A methionine, a long and flexible nonpolar residue, lies on one of the helices that form this binding site. The target was a chemoreceptor zinc-binding domain-containing protein from an unclassified Halothiobacillus, and the starting design was a 63-residue minibinder that met it with two helices. Nothing was measured: all structures and effects here came from structure prediction.

Target sequence: MGMLNWLKARLSGDQTSELILKKGEEELHGLNLKEALDAHEAWNTRLKSILAGTSTESIQVSEIAQDCNCHLGKWIYGSGKKSHSSYEEYAILRKTHAEFHLCAGEILMEHQAGNHDVAENLLKSKFRNLSNRIQLDLVRLFTKA

Starting binder: MTEEEKKMKEILDEMLDIIAKLIRMAFEEMEKTGSTRITRSLLKILFSLYQMNQNAIRKYNSI

Predicted starting complex, target first:
């Protein structure tokens, strides 16, 4: 079963599918596909906890909006840039990932301003969609490279 | 896609990065100064521009 078909199942809620990677498909110059997918999926849980008030995390809106500090962002602006900057799939991933972080900043901003319904709506709609698109963009890049 | 359309897509791609930088700068200013209605209004404008720019780029990607 290919990476794209596995991802489509994962995004539809099917956790019974197992990702089977061929030799050399699991890592791209220091970026492990499964770890990257899992780390970005964890962002939804992280923001849910902040909005619910169950997180003790102290984070600034400007920090969360930066796309260069997370695991994927460090790869994008580090070894990923050096090795894959000519790929259209890399350019798409970078832009989607930047938009994801801007959306996270918007969510946190609205939450801190007391606009809880707006923050929750962004998390469930725009942010969820961007998270799914990052996973798709990652799989497409790994398949191309 | 025509050469003219390709050039326009490149301009829109660059504009996207500029708008993102402006959004991040506005977030920083809001946090340093304690935020005002003006800063919040600016952010709404910038996010609208970002979305319009993305929509325009997506139209070129579908050609």
């Amino acid at each position: 079963m290919g990476m794209l078909n596995w991802l489509k199942a994962r995004l539809s809620g099917d956790q019974t599918s197992e990702l089977i990677l061929k030799k050399g498909e699991e890592e791209l110059h220091g970026l492990n596909l499964k770890e990257a997918l899992d780390a970005h999926e964890a962002w939804n849980t992280r923001l849910k906890s902040i909005l619910a008030g169950t997180s003790t995390e102290s984070i600034q809106v400007s920090e969360i909006a930066q796309d260069c500090n997370c695991h994927l962002g460090k790869w994008i602006y580090g070894s990923g840039k050096k090795s894959h900057s000519s790929y259209e799939e890399y350019a798409i991933l970078r832009k989607t990932h930047a938009e994801f972080h801007l959306c996270a900043g918007e969510i946190l901003m609205e939450h801190q301003a007391g606009n809880h319904d707006v923050a929750e709506n962004l998390l469930k709609s725009k942010f969820r969609n961007l998270s799914n698109r990052i996973q798709l963009d990652l799989v497409r890049l790994f398949t191309k490279a | 896609m025509t050469e003219e359309e390709k050039k326009m897509k490149e301009i829109l791609d660059e504009m996207l990065d500029i708008i993102a930088k402006l959004i991040r700068m506005a977030f920083e200013e809001m946090e340093k100064t304690g935020s005002t209605r003006i800063t919040r209004s600016l952010l709404k404008i910038l996010f609208s521009l970002y979305q319009m720019n993305q929509n325009a780029i997506r139209k070129y990607n579908s050609i």

Each trial was compared with the parent, meaning the best design up to that point.

## Trial 1: F47→N

On the binder's second helix, F47 rested against target L102 and E106. The predicted effect of asparagine was negative. N47 hydrogen-bonded to target K126 but lost the ring's contacts, and a small amide was probably a poor replacement for that nonpolar cover.

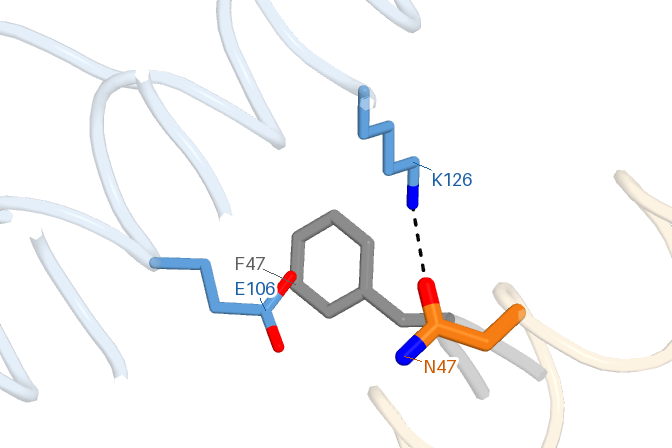
F47→N near target E106 and K126, with the old binder laid onto the new pose, the old side chain gray, the new one orange and target residues blue. Each close-up shows one of several predicted models, with close polar atoms joined by dashes; the text counts only contacts that most of the models share.

## Trial 2: F47→Q

Glutamine, one carbon longer than asparagine, replaced the same ring over target L102 and E106. This substitution was also expected to reduce affinity. Q47 reached E106 but not L102, again suggesting that an amide could not do the ring's job.

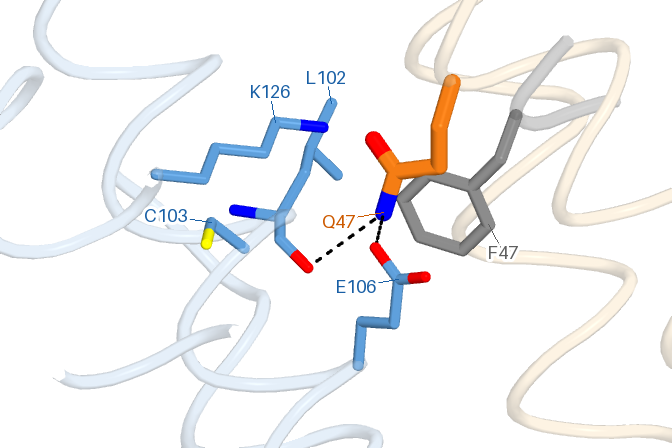
F47→Q with target L102, C103, E106 and K126.

## Trial 3: F27→Y/F47→L

F27, on the binder's first helix, lay among target V61, S62, A65, G105 and M109, while F47 covered L102 and E106. Together the substitutions had a negative predicted effect. Y27 hydrogen-bonded to the target backbone at L102 and E106 but lost M109, and L47 kept both of its neighbors. Either the added hydroxyl or the smaller side chain at 47 could have been responsible.

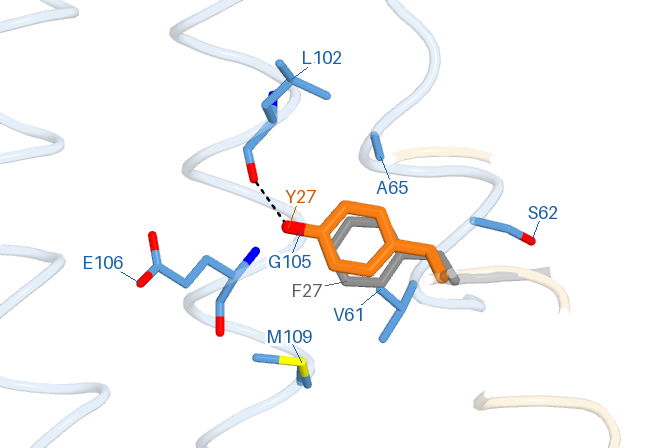
F27→Y among target V61, S62, A65, L102, G105, E106 and M109.

## Trial 4: E31→D

Binder E31 touched target Q60, V61 and S62, hydrogen-bonding to the backbone of the latter two and to the serine itself. Aspartate was expected to enhance affinity, and this design became the parent. D31 kept those hydrogen bonds and the Q60 contact. Backbone NH groups at the start of a helix suit a carboxylate, and the shorter side chain may have served them with less flexibility to give up.

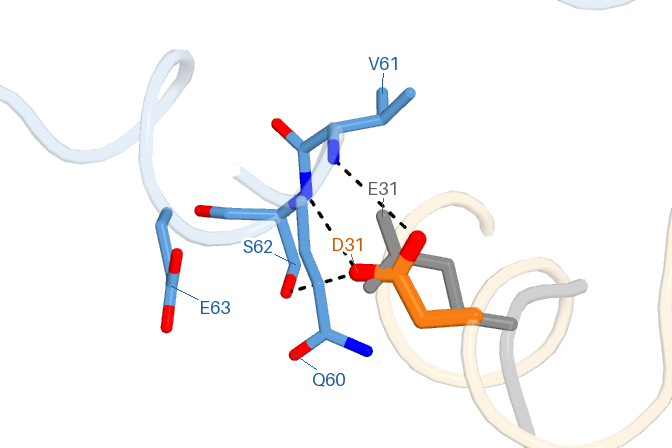
E31→D beside target Q60, V61, S62 and E63.

## Trial 5: K9→Y/L16→F

In the parent's first helix, K9 formed a salt bridge with target E88, and L16 leaned on target K95. The predicted effect was strongly negative. Y9 found no stable partner, F16 spread across target K95, A98 and E99, and the pose shifted. Binder F47 lost L102 and E106, and Y50 lost L102. The bulkier residue at 16 may have displaced the binder, though the lost salt bridge could also have mattered.

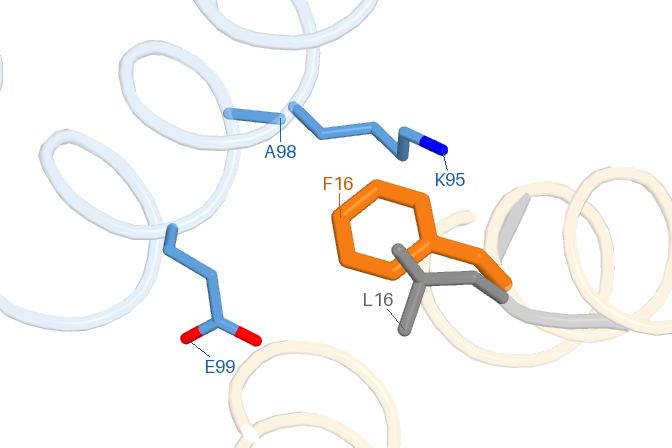
L16→F against target K95, A98 and E99.

## Trial 6: A20→P/L43→Y

Binder A20 only grazed target L102, and L43, on the second helix, contacted target M109. The pair was expected to reduce affinity. P20 met L102, while Y43 touched L102, E106 and M109 and hydrogen-bonded to E106. However, binder F47 lost E106 and Y50 lost L102. Tyrosine may have crowded those rings, or proline may have strained the first helix.

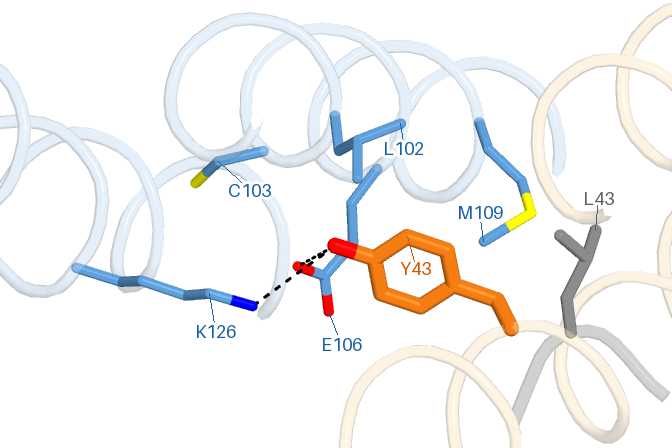
L43→Y with target L102, C103, E106, M109 and K126.

## Trial 7: F27→L/M30→F

Binder F27 occupied the patch between target V61 and M109, and M30, a turn away, touched M109. For this pair the predicted effect was negative. L27 retained V61, G105 and M109 but no longer reached S62 or A65, while F30 met V61, M109 and Q112. A ring at 30 apparently did not compensate for a less filled patch, though neither substitution was tested alone.

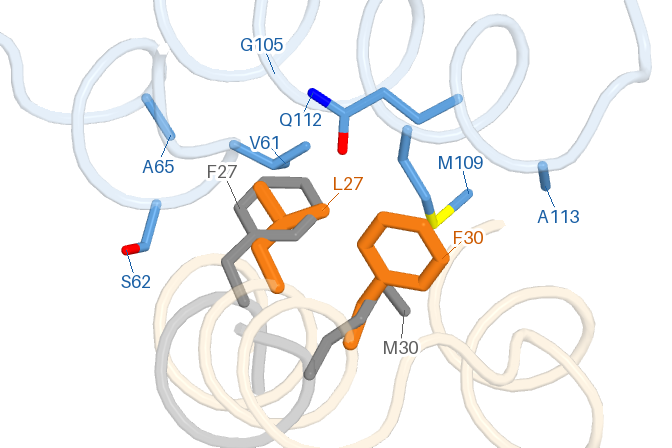
F27→L/M30→F with target V61, S62, A65, G105, M109, Q112 and A113.

## Trial 8: R40→Y

R40, on the binder's second helix, made a salt bridge with target E110. Tyrosine left predicted affinity essentially unchanged, so the parent stayed. Y40 lay against target M109, E110 and A113 and hydrogen-bonded to E110 and N115. Binder K44 took up a salt bridge with E110, so the new interactions may simply have balanced the old one.

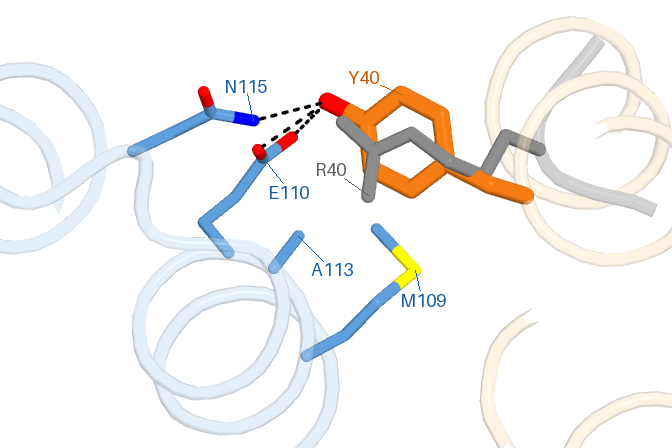
R40→Y near target M109, E110, A113 and N115.

## Trial 9: A20→H

Binder A20 made only glancing contact with target L102. The predicted effect of histidine was neutral, and it was not kept. H20 settled against L102, but binder R24 lost its salt bridge to target D67 and its hydrogen bond to the A65 backbone, possibly cancelling any gain.

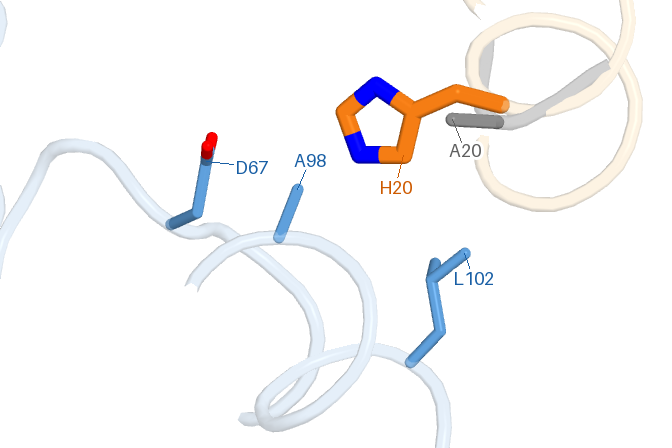
A20→H with target D67, A98 and L102.

## Trial 10: I23→W/F27→E

Binder I23 touched target L102, and F27 sat a turn along, over G105 and its neighbors. These substitutions were expected to reduce affinity sharply. The variant could not be placed reliably, so no new contacts could be read. A charge in a largely nonpolar patch and an oversized residue beside L102 were both plausible causes.

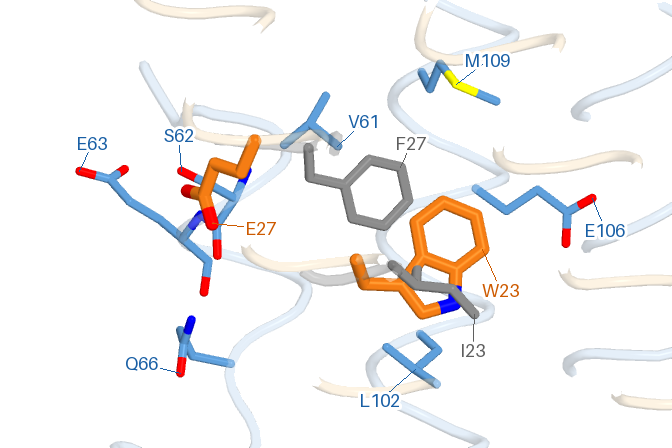
I23→W/F27→E laid onto the parent's pose, with target V61, S62, E63, Q66, L102, E106 and M109.

## Trial 11: Q54→E/N61→K

Late in the binder's second helix, Q54 hydrogen-bonded to target E99, while N61 had no lasting contact. No real change in affinity was predicted, and the parent stood. E54 sat near the like charge of E99, K61 found no partner, and binder K9 and R58 lost their salt bridges to target E88 and E99. The contacts did not explain why this cost so little.

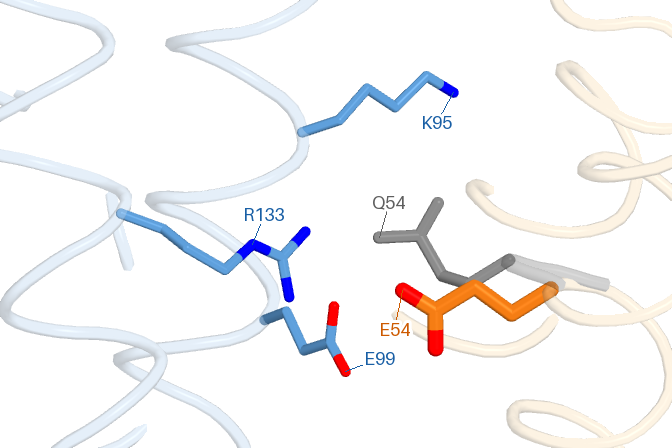
Q54→E near target K95, E99 and R133.

## Trial 12: D13→M/R40→Y

Binder D13 lay against target K95, and R40 paired with target E110. The predicted effect was again neutral, and neither substitution was retained. M13 still touched K95, and Y40 repeated its contacts from trial 8. Since R40→Y alone had been neutral, position 13 seemed not to need its charge.

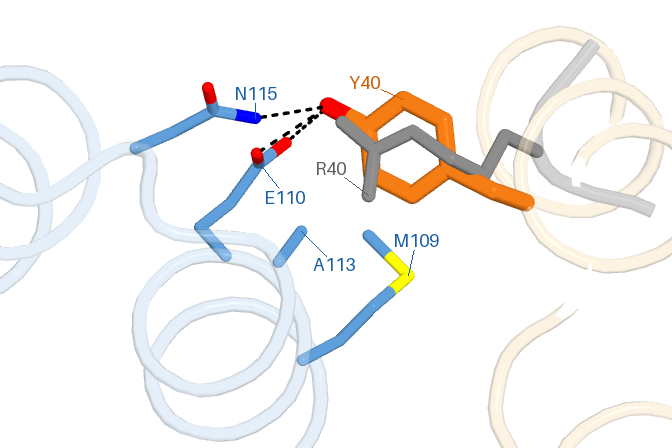
R40→Y with target M109, E110, A113 and N115.

## Trial 13: M30→S/Q51→E

Binder M30 contacted target M109, whereas Q51 just brushed target E99 and K126. This combination was expected to reduce affinity. S30 made no steady contact, E51 remained at the fringe of E99, and binder D31 lost its hydrogen bond to the V61 backbone. Removing nonpolar cover from M109 was a likely cause, but the added acid near E99 could have contributed.

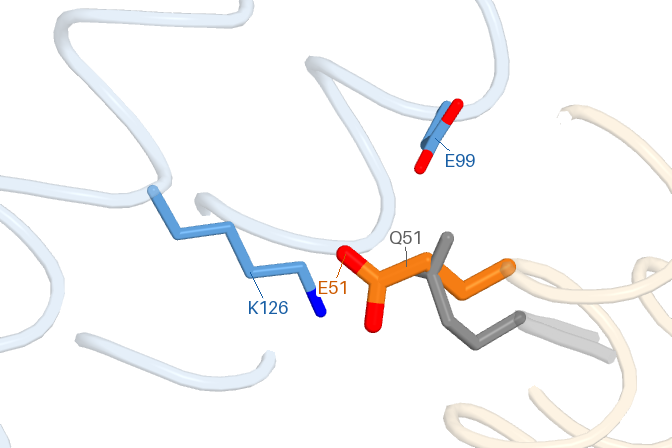
Q51→E near target E99 and K126.

## Trial 14: L16→E/S35→N

Binder L16 rested on target K95, and S35, in the loop between the binder's helices, had no consistent partner. The predicted effect was positive, and both substitutions were carried forward. E16 kept the K95 contact and added a salt bridge to it, despite lying near target E99. N35 hydrogen-bonded to target Q112 and the M109 backbone, and binder R40 gained contact with M109 and A113. Either new polar anchor might have outweighed the salt bridges lost at binder K9 and R58.

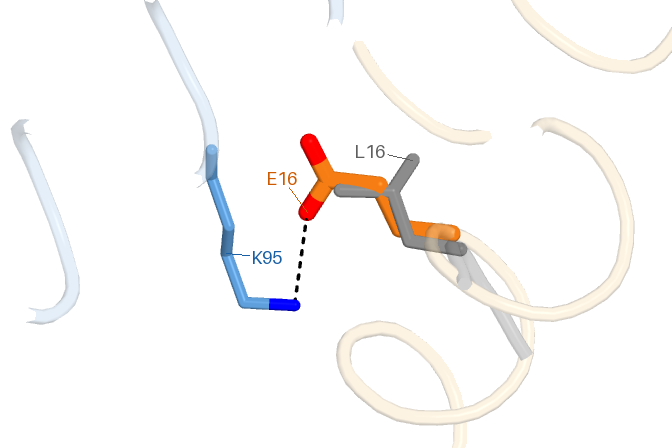
L16→E beside target K95.

## Trial 15: R24→I/L42→H

In this parent, binder R24 touched target A65 and Q66 without a salt bridge, and L42 had no steady target contact. The pair was expected to enhance affinity and gave the next parent. I24 kept A65 and Q66 and added L102, while H42 stayed out of the interface. A compact nonpolar side chain probably suited this spot, although an indirect contribution from H42 could not be excluded.

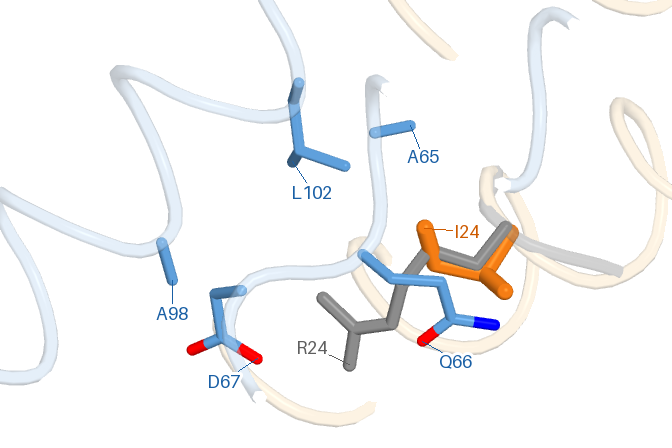
R24→I among target A65, Q66, D67, A98 and L102.

## Trial 16: D13→E

Binder D13 lay against target K95 and hydrogen-bonded to it through the binder backbone. Glutamate made no appreciable difference to predicted affinity and was not adopted. E13 lost the packing but kept the backbone bond, which may explain why the side chain mattered little.

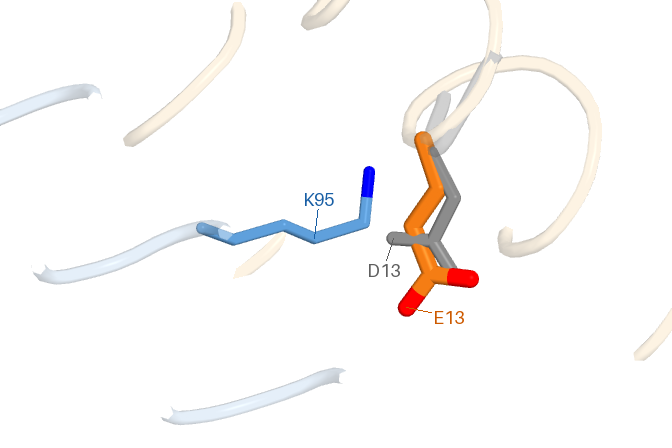
D13→E beside target K95.

## What the target wants

The best design came from trial 15 and carried L16→E/R24→I/E31→D/S35→N/L42→H. Its interface was modelled with confidence, and its predicted effect relative to the start was strongly positive.

Final binder: MTEEEKKMKEILDEMEDIIAKLIIMAFEEMDKTGNTRITRSHLKILFSLYQMNQNAIRKYNSI

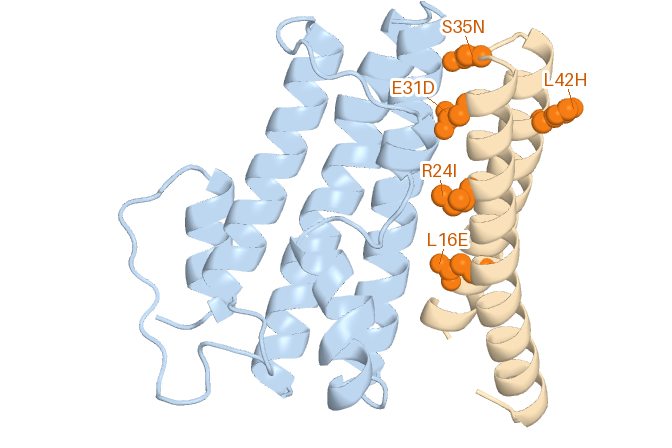
The final complex, with the target pale blue, the binder pale orange and side chains that differ from the start as orange spheres.

The predictions favored a nonpolar center covering target V61, A65, L102, G105 and M109. On the binder, that meant phenylalanines at 27 and 47, supported by I23, I24, M30, L43 and Y50. The evidence was clearest at 47, where substitutions were tested alone.

Around that center, they favored well-placed polar groups: a short acid at binder 31 for the target backbone at V61 and S62, acids at 16 and 17 near target K95 and R94, and an amide at 35 for Q112. Only D31 earned individual credit, since E16 and N35 arrived together and D17 was never varied. Binder positions 13, 40 and 54 tolerated the alternatives tried.

The predictions argued against amides at binder 47 and, from paired substitutions only, against replacing F27, shrinking M30, putting proline at 20 or adding bulky rings at 16, 23 or 43. Extra contacts tended not to help when they came at the expense of the existing nonpolar center.